Substitutions in an antibody Fv against a Bacteroidota acylphosphatase

The target is an acylphosphatase from Bacteroidota, possibly a single domain of it: MTALQITISGRVQGVGFRYYIFRAAQELRIKGIIKNLPDGKVYIEAEGDPQNIEIFLEKCREGPPLAYVTHIHITECLPSGYNDFRVAYGY

The starting Fv, with its heavy chain (HC) and light chain (LC) each numbered sequentially: VH: QVQLVQSGAEVKKPGSSVKVSCKASGGTSSLPGFGWVRQAPGQGLEWVGSVVPFLDIANYARKFQGRVTITADKSSNIAYMELTSLRFEDTAVYYCARGLPIAVWLPEGILPVAFGVWGQGTTVTVSS VL: QSALTQPPSASGSPGQSVTISCTGTYNDVEISDYVSWYQQHAGKVPKLMIFEVSKRPSGVPDRFSGSKSGNTASLTVSGLQAEDEADYYCSSIVLDKAIIVFGGGTKLTVL

This is the structural model for those sequences.
């Protein structure tokens, strides 16, 4: 079990990013949350099998067609014990 | 608590190669990278390169591009730095360092944001 | 280019505050939040004092603080003690090149 806190910078809000990542999380059995931040970034907490987390990170790097990811800040953390993957609001 | 133990000192001739190992013990985190930082006698710290084993991506300082290779074995927690075409100016102490469990992924590569634990250093002497 | 500039030396008396500067460019200091500071005593390995501009690792006293303004990052050592005498190096990630660079180092002397 690997758990990450992921902050994504770039043109990443208003481009279908959260839906794109939600679908990837379902396919990869990743649990956690995703939300937009007030500064225009996208924040994710993700936990799952290490191999699937690696693929999930690659999806975050790619993003949906209209997105442009400039950089991703990643912190490894202890699992929070999420049961599903949710889209959360705000701040 | 993470500890890093490096391979022993090396004396090499110009034009040859050196491969330094660094074994991390303790800790179970998968994200922390390995960095290699050298210090020539009486000089400051100089980044050689790093690898983030989780994604198997290495980055190198421009001056070493083409003659350094940095690898890590995720299962054994051992990192290696191989430096080829050695010159007198490569004489230095080579430190391995373990990254914090924090990385930044940029278009040109992924880097550990800081080095929290340092090995004892490996002296490489290049002389004829 | 990409090199970070530090003063070669700094000094202060016990109890005073000393600030060490680290000047870079737009891509390595101004927009980069990945500035770190390392302490190295003579004959010893480096020790991480500050990361991500202003964060302290566990075990580093809060009299060590970091900040940045424009192209310049700063390490401030308040309540200076004899044990603070060491070389100090800044480092940062150059965002447009994905490389790490170090400053030339500052020898801090406690008078």
């Amino acid at each position: 079990m690997t758990a990450l806190q992921i902050t994504i910078s770039g043109r990443v809000q208003g481009v279908g990013f959260r839906y794109y990542i939600f679908r990837a999380a379902q396919e990869l059995r990743i649990k956690g949350i995703i939300k937009n931040l007030p500064d225009g970034k996208v924040y994710i907490e993700a936990e799952g099998d290490p191999q699937n987390i690696e693929i999930f990170l690659e999806k975050c790097r790619e993003g949906p067609p209209l997105a442009y990811v400039t950089h991703i800040h990643i912190t490894e953390c202890l699992p929070s014990g999420y049961n599903d993957f949710r889209v959360a609001y705000g701040y | 608590q993470v500890q890093l133990v490096q391979s022993g000192a090396e004396v090499k001739k110009p034009g040859s190669s050196v491969k330094v190992s660094c074994k991390a013990s303790g800790g179970t985190s998968s994200l922390p990278g390995f960095g290699w930082v050298r210090q020539a006698p009486g000089q400051g710290l100089e980044w050689v390169g790093s690898v983030v084993p989780f994604l198997d991506i290495a980055n190198y300082a421009r001056k070493f591009q083409g003659r350094v290779t940095i690898t890590a074995d995720k299962s054994s927690n051992i990192a290696y730095m191989e430096l080829t075409s050695l010159r007198f100016e490569d004489t230095a102490v080579y430190y391995c360092a373990r990254g914090l469990p924090i990385a930044v992924w940029l278009p040109e590569g992924i880097l550990p944001v800081a080095f929290g634990v340092w090995g004892q250093g490996t002296t490489v002497t290049v002389s004829s | 280019q990409s090199a970070l500039t530090q003063p070669p030396s700094a000094s202060g008396s016990p109890g005073q505050s000393v600030t060490i500067s680290c000047t870079g460019t737009y891509n390595d200091v101004e927009i980069s939040d990945y500035v770190s500071w390392y302490q190295q005593h003579a004959g010893k390995v480096p020790k991480l004092m500050i990361f991500e501009v202003s964060k302290r690792p566990s075990g580093v006293p809060d009299r060590f603080s970091g900040s940045k303004s424009g192209n310049t990052a700063s390490l401030t050592v308040s309540g200076l003690q004899a044990e603070d005498e060491a070389d100090y190096y800044c480092s940062s990630i150059v965002l447009d090149k994905a490389i790490i660079v170090f400053g030339g180092g500052t020898k801090l002397t406690v008078l």

All structures and binding changes here are computational predictions, not experimental observations.

Round 1 makes HC L55P in CDR-H2, which is predicted to impair binding severely. HC Leu55 rests against Glu54 on a target helix, whereas proline only grazes target Glu54 and Glu58, and neighboring HC Phe54 loses its contact with target Leu57. Proline's short reach and restricted backbone probably fit this loop poorly. The starting design remains the incumbent, the best so far and the base for the next substitution.

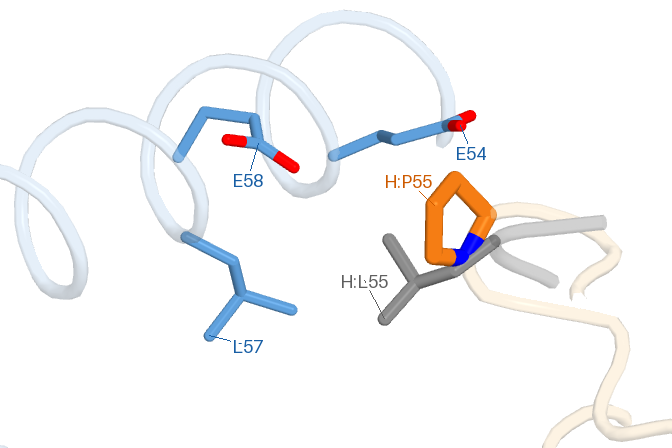
HC L55P, with the old side chain in gray, the new one in orange, and target Glu54, Leu57 and Glu58 in blue. Each close-up shows one of several predicted models, with close polar atoms joined by dashes; only those that persist from model to model count as bonds in the text.

Round 2 tries HC P107E in CDR-H3, and computed binding stays about level. The proline only brushes target Arg61 and Thr70, while glutamate forms a hydrogen bond to target Tyr68. That bond may just repay the cost of drawing a charged group partly out of water. The substitution is not kept.

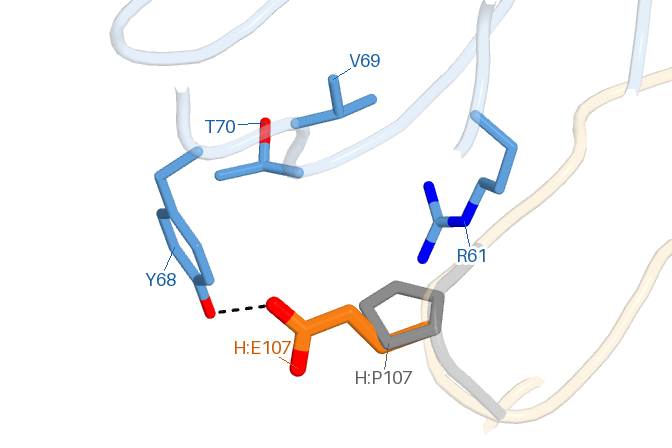
HC P107E with target Arg61, Tyr68, Val69 and Thr70.

In round 3, HC I110E in CDR-H3 scores below the incumbent. A glancing contact with target Ile74 gives way to a salt bridge with target Arg61. However, HC Trp105 trades its packing on target Leu57 and Glu58 for Val69 and His71, and HC Ser30 loses a hydrogen bond to target Glu76. The new charge pair seems not to make up for drawing the tryptophan away from those helix residues, so HC Ile110 stays.

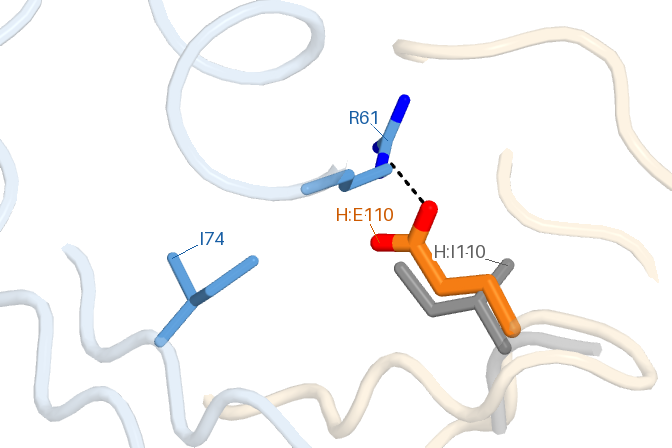
HC I110E beside target Arg61 and Ile74.

Round 4, HC L31P in CDR-H1, gives a large predicted loss. The leucine lies against Ile74, Thr75 and Glu76 on a target strand, and its backbone hydrogen-bonds to Glu76. Proline holds no lasting contact. HC Ser30 also loses its backbone bond to Glu76, and HC Phe54 comes off target Ile53 and Glu54. Proline lacks both leucine's reach and a backbone NH, which plausibly unseats the loop. The incumbent stands.

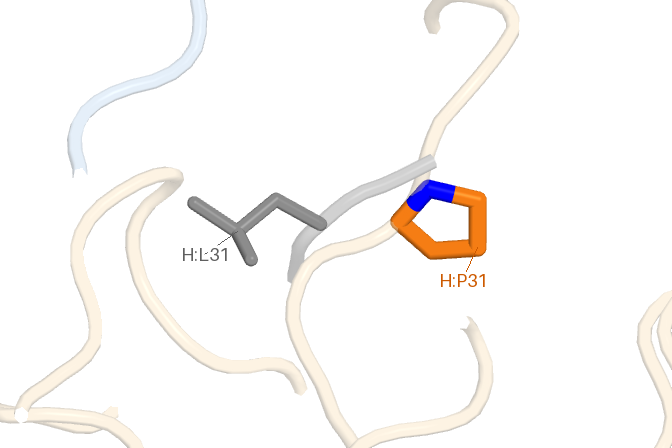
HC L31P, with the old binder overlaid on the new pose and no target residue near enough to draw.

With HC L106Y in CDR-H3 in round 5, computed binding goes down. Both side chains lie against target His71, but the backbone hydrogen bond to target Arg61 disappears with tyrosine. HC Trp105 also stops packing against target Ile72, and HC Ser30 loses its bonds to target Glu76. The bulkier ring may shift the loop enough to loosen its neighbor's fit. Leucine is retained.

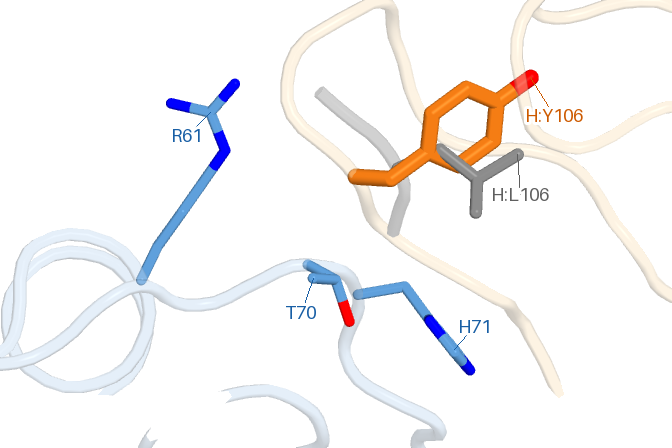
HC L106Y near target Arg61, Thr70 and His71.

Round 6 tests HC L31R, which is predicted to diminish binding. Arginine sits against target Glu76 and forms a salt bridge with it, but gives up leucine's backbone bond and its contacts with target Ile74 and Thr75. The bonds from HC Ser30 to Glu76 go too, as does the contact between HC Phe54 and target Ile53. Nonpolar coverage of this strand appears to be worth more than an exposed charge pair, and HC Leu31 stays.

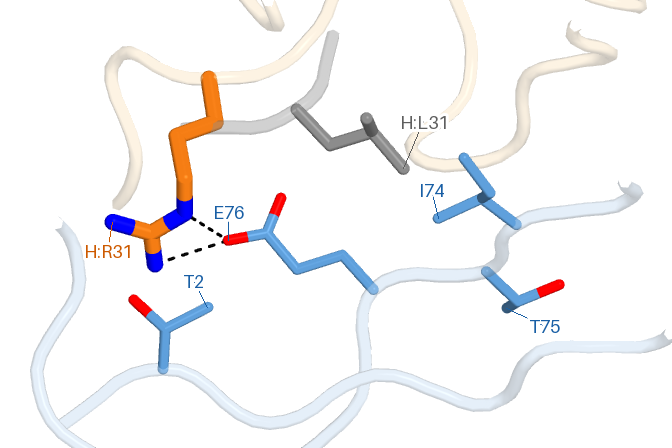
HC L31R with target Thr2, Ile74, Thr75 and Glu76.

Round 7 makes LC E52R in CDR-L2 and scores about even with the incumbent. Glutamate hydrogen-bonds to target His73; arginine leans against it instead, while LC Tyr34 picks up a bond to that histidine. HC Ser30 and Leu31 lose their bonds to target Glu76 as HC Ser29 gains one. Tolerance of a reversed charge suggests that charge matters little at this position. The substitution is not carried forward.

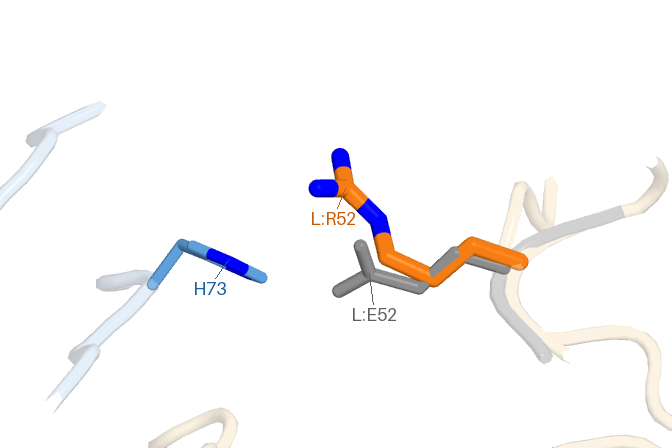
LC E52R next to target His73.

In round 8, HC I102L in CDR-H3 scores far below the incumbent. Isoleucine contacts target His73, but leucine leaves it for Thr75, further along the same face of the strand, and HC Ser30 loses its backbone bond to target Glu76. These side chains differ only in where they branch, so shape is the likely issue. Losing His73 may contribute, though the contacts hardly explain so large a drop. Isoleucine remains.

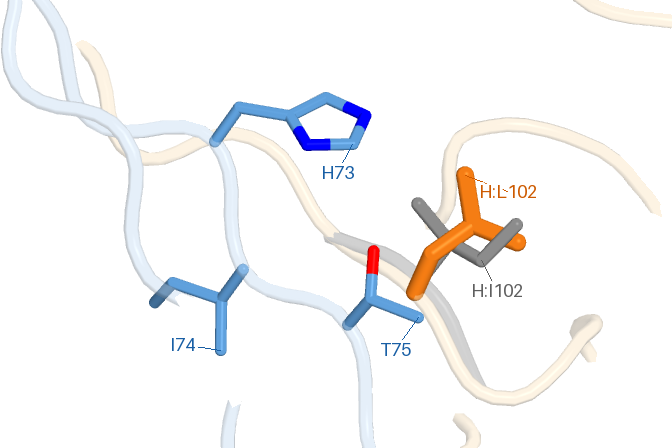
HC I102L along target His73, Ile74 and Thr75.

Round 9 makes HC F54L in CDR-H2, which is predicted to improve binding. Phenylalanine presses against target Ile53, Glu54 and Leu57, while leucine only skims target Leu4, Glu54 and Leu57. Hydrogen bonding to target Glu76 passes from HC Ser30 and Leu31 to HC Ser29. These sparser contacts do not explain the gain, although a smaller side chain might sit more easily beside the helix. This design becomes the incumbent.

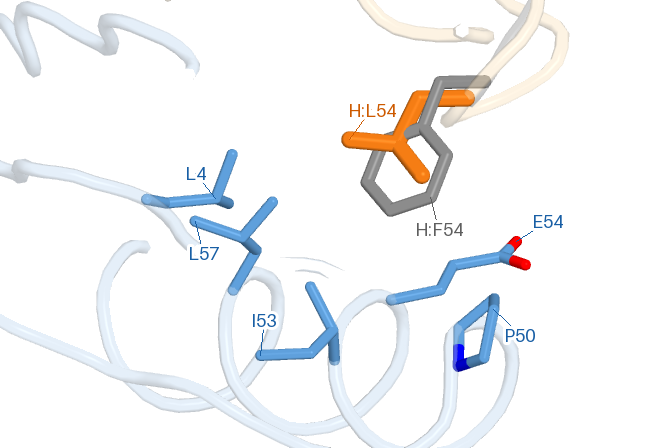
HC F54L among target Leu4, Pro50, Ile53, Glu54 and Leu57.

Round 10 tries HC W105T in CDR-H3, and computed binding goes down sharply. Tryptophan spans target Leu57, Glu58 and Arg61 on the helix and Ile72 on the strand. Threonine keeps the main-chain hydrogen bond with Ile72, but packs only against Arg61 and loses the backbone bond to it. A small polar side chain probably cannot fill the space that the indole ring covers. HC Trp105 is kept.

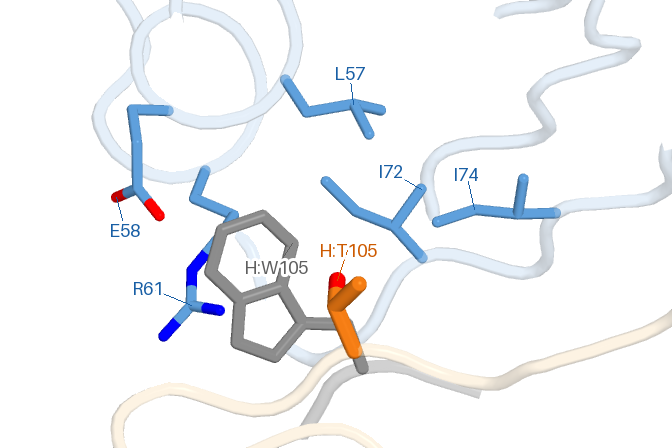
HC W105T with target Leu57, Glu58, Arg61, Ile72 and Ile74.

Round 11 brings HC S30I in CDR-H1, which is predicted to boost binding. In the incumbent, this serine has no persistent contact with the target. Isoleucine settles against target Thr2 and Pro50 and makes a backbone hydrogen bond to target Glu76. HC Leu31 regains its own backbone bond to Glu76, while HC Ser29 lets go. The branched nonpolar side chain likely steadies the loop where its backbone can bond. The new incumbent carries HC S30I and F54L.

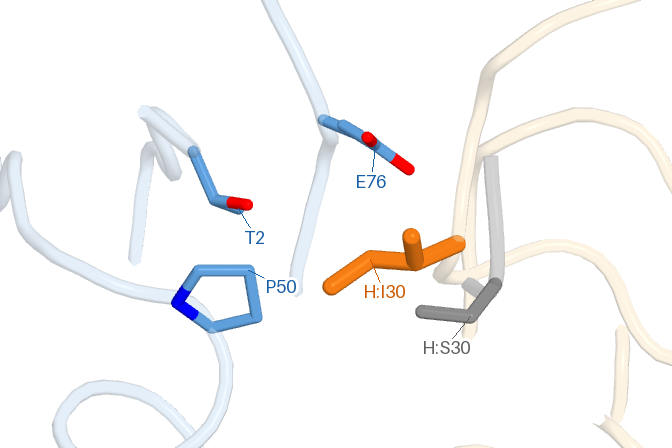
HC S30I beside target Thr2, Pro50 and Glu76.

In round 12, HC P107Q leaves predicted binding essentially unchanged. The proline now rests on target Thr70, and glutamine exchanges that contact for a hydrogen bond to the backbone of target Val69. HC Trp105 meanwhile loses its backbone bond to target Arg61. The changes may roughly cancel, and the incumbent holds.

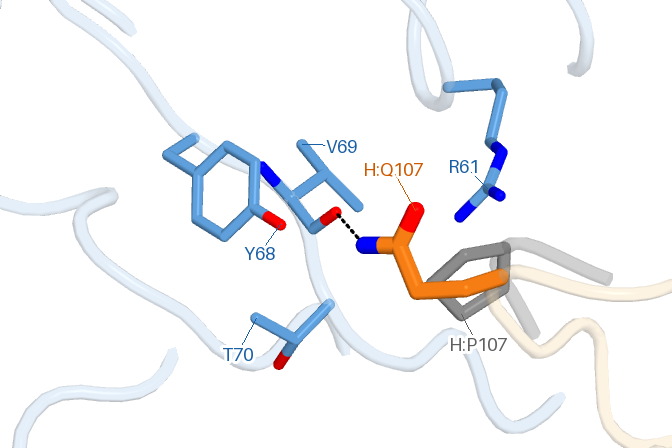
HC P107Q near target Arg61, Tyr68, Val69 and Thr70.

Round 13, HC W105Q, produces a large predicted loss. Glutamine retains the main-chain bond with target Ile72 and contact with target Arg61, but not the packing on Leu57, Glu58 and Ile72. The backbone bonds from HC positions 105 and 106 to Arg61 vanish, HC Ile30 leaves target Thr2, and HC Pro107 leaves target Thr70. Though longer than threonine, a flexible amide seems no better at replacing a broad ring, and it is dropped.

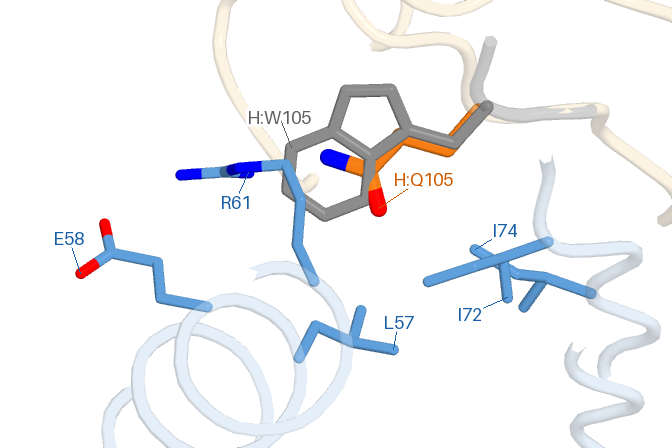
HC W105Q among target Leu57, Glu58, Arg61, Ile72 and Ile74.

Round 14 tests HC W105F, which is predicted to diminish binding greatly. Phenylalanine preserves the packing on target Glu58, Arg61 and Ile72 and the main-chain bond with Ile72, but misses Leu57 and loses the backbone bond to Arg61. HC Leu55 gains contact with target Glu54, while HC Pro107 comes off target Thr70. Threonine, glutamine and phenylalanine all forfeit Leu57 and that Arg61 bond, which suggests that the indole's full size matters and aromaticity alone is insufficient. Tryptophan stays.

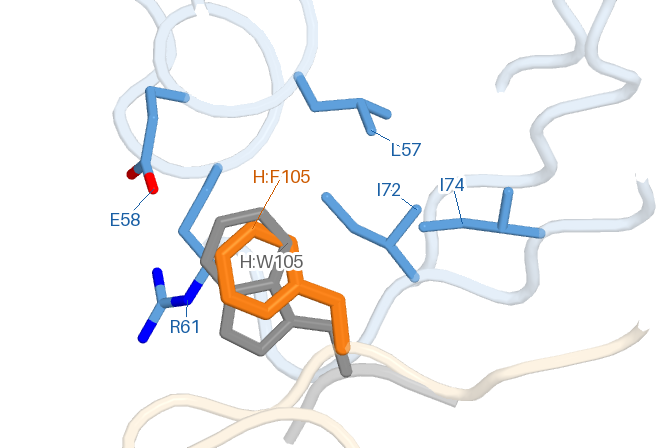
HC W105F alongside target Leu57, Glu58, Arg61, Ile72 and Ile74.

With HC P107T in round 15, computed binding hardly moves. Proline's packing on target Thr70 fades to light contact with Thr70 and Arg61, and HC Trp105 loses its backbone bond to Arg61. That bond therefore seems dispensable by itself, pointing to side-chain packing as the tryptophan's main contribution. The incumbent is unchanged.

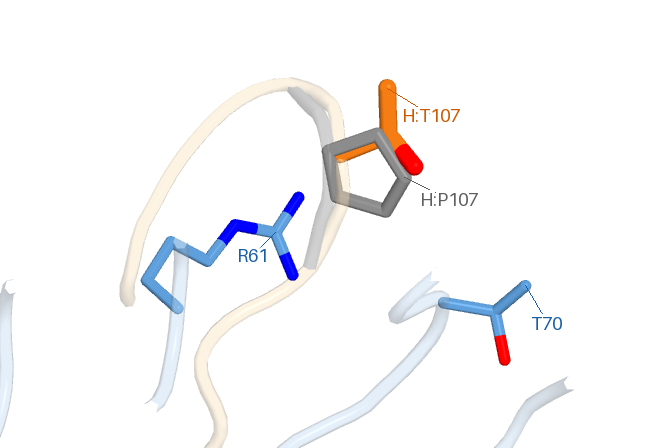
HC P107T next to target Arg61 and Thr70.

Round 16 makes HC P101A in CDR-H3 and scores on a par with the incumbent. Either residue forms the same backbone-to-backbone hydrogen bond with target Glu76. Because the contact runs through the main chain, the proline ring appears unnecessary for it. Alanine is not adopted.

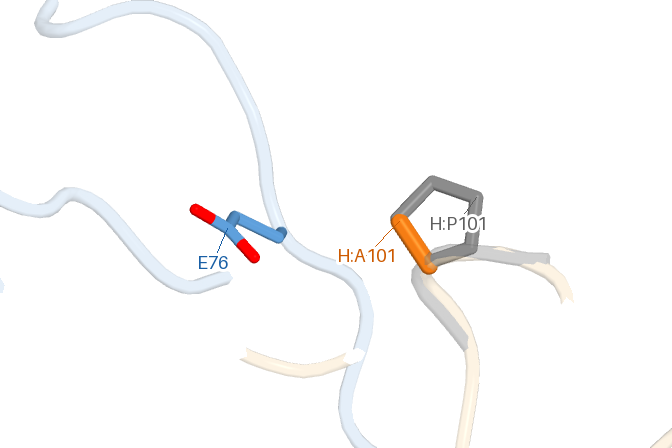
HC P101A beside target Glu76.

Round 17 applies HC I102L to the incumbent carrying HC S30I and F54L, and predicted binding is about the same. This time leucine keeps isoleucine's contact with target His73 while adding Thr75. That fits the idea that leaving His73 contributed to the loss in round 8, and shows how a substitution's effect can depend on the rest of the design. HC Ile102 is retained.

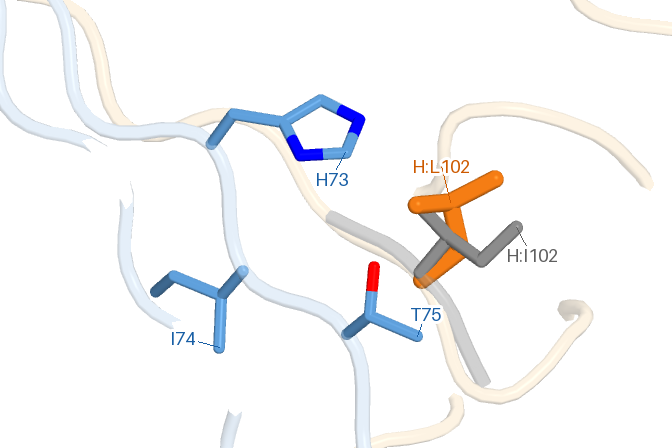
HC I102L with target His73, Ile74 and Thr75.

The best design overall is the one from round 11, with HC S30I and F54L. It scores far above the start in predicted binding, and its interface is modelled with confidence.

Its sequence is: VH: QVQLVQSGAEVKKPGSSVKVSCKASGGTSILPGFGWVRQAPGQGLEWVGSVVPLLDIANYARKFQGRVTITADKSSNIAYMELTSLRFEDTAVYYCARGLPIAVWLPEGILPVAFGVWGQGTTVTVSS VL: QSALTQPPSASGSPGQSVTISCTGTYNDVEISDYVSWYQQHAGKVPKLMIFEVSKRPSGVPDRFSGSKSGNTASLTVSGLQAEDEADYYCSSIVLDKAIIVFGGGTKLTVL

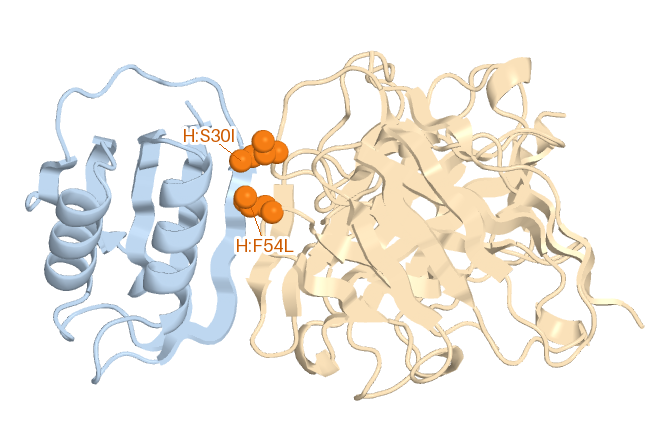
The whole final complex, with the target in pale blue, the binder in pale orange, and side chains that differ from the start as orange spheres.

The predictions favor a binder that pairs its backbone with the target strand running from Thr70 to Glu76 and also reaches the adjacent helix. HC Pro101, Ala103 and Trp105 make main-chain bonds with target Glu76, Ile74 and Ile72, respectively. Among the residues tried at HC 105, only tryptophan spans from target Ile72 to Leu57. Aliphatic side chains at HC 102, 104 and 106 cover target His73 and His71, supported by LC Tyr34 and Glu52.

In CDR-H1, the predictions favor branched nonpolar residues: isoleucine at HC 30 against target Thr2 and Pro50, and leucine at HC 31 along target Ile74 to Glu76, with both backbones bonded to Glu76. Leucine is preferred to phenylalanine at HC 54, for reasons the contacts leave unclear. HC 101, HC 107 and LC 52 tolerate the substitutions tried without a predicted gain.

The changes to avoid, by these predictions, are proline at HC 31 or 55, a smaller residue at HC 105, tyrosine at HC 106, and probably any change that takes HC 102 off target His73. New salt bridges from HC 31 or 110 come with disturbed packing and a predicted loss, so preserving the nonpolar fit appears to matter more here than pairing the target's charges.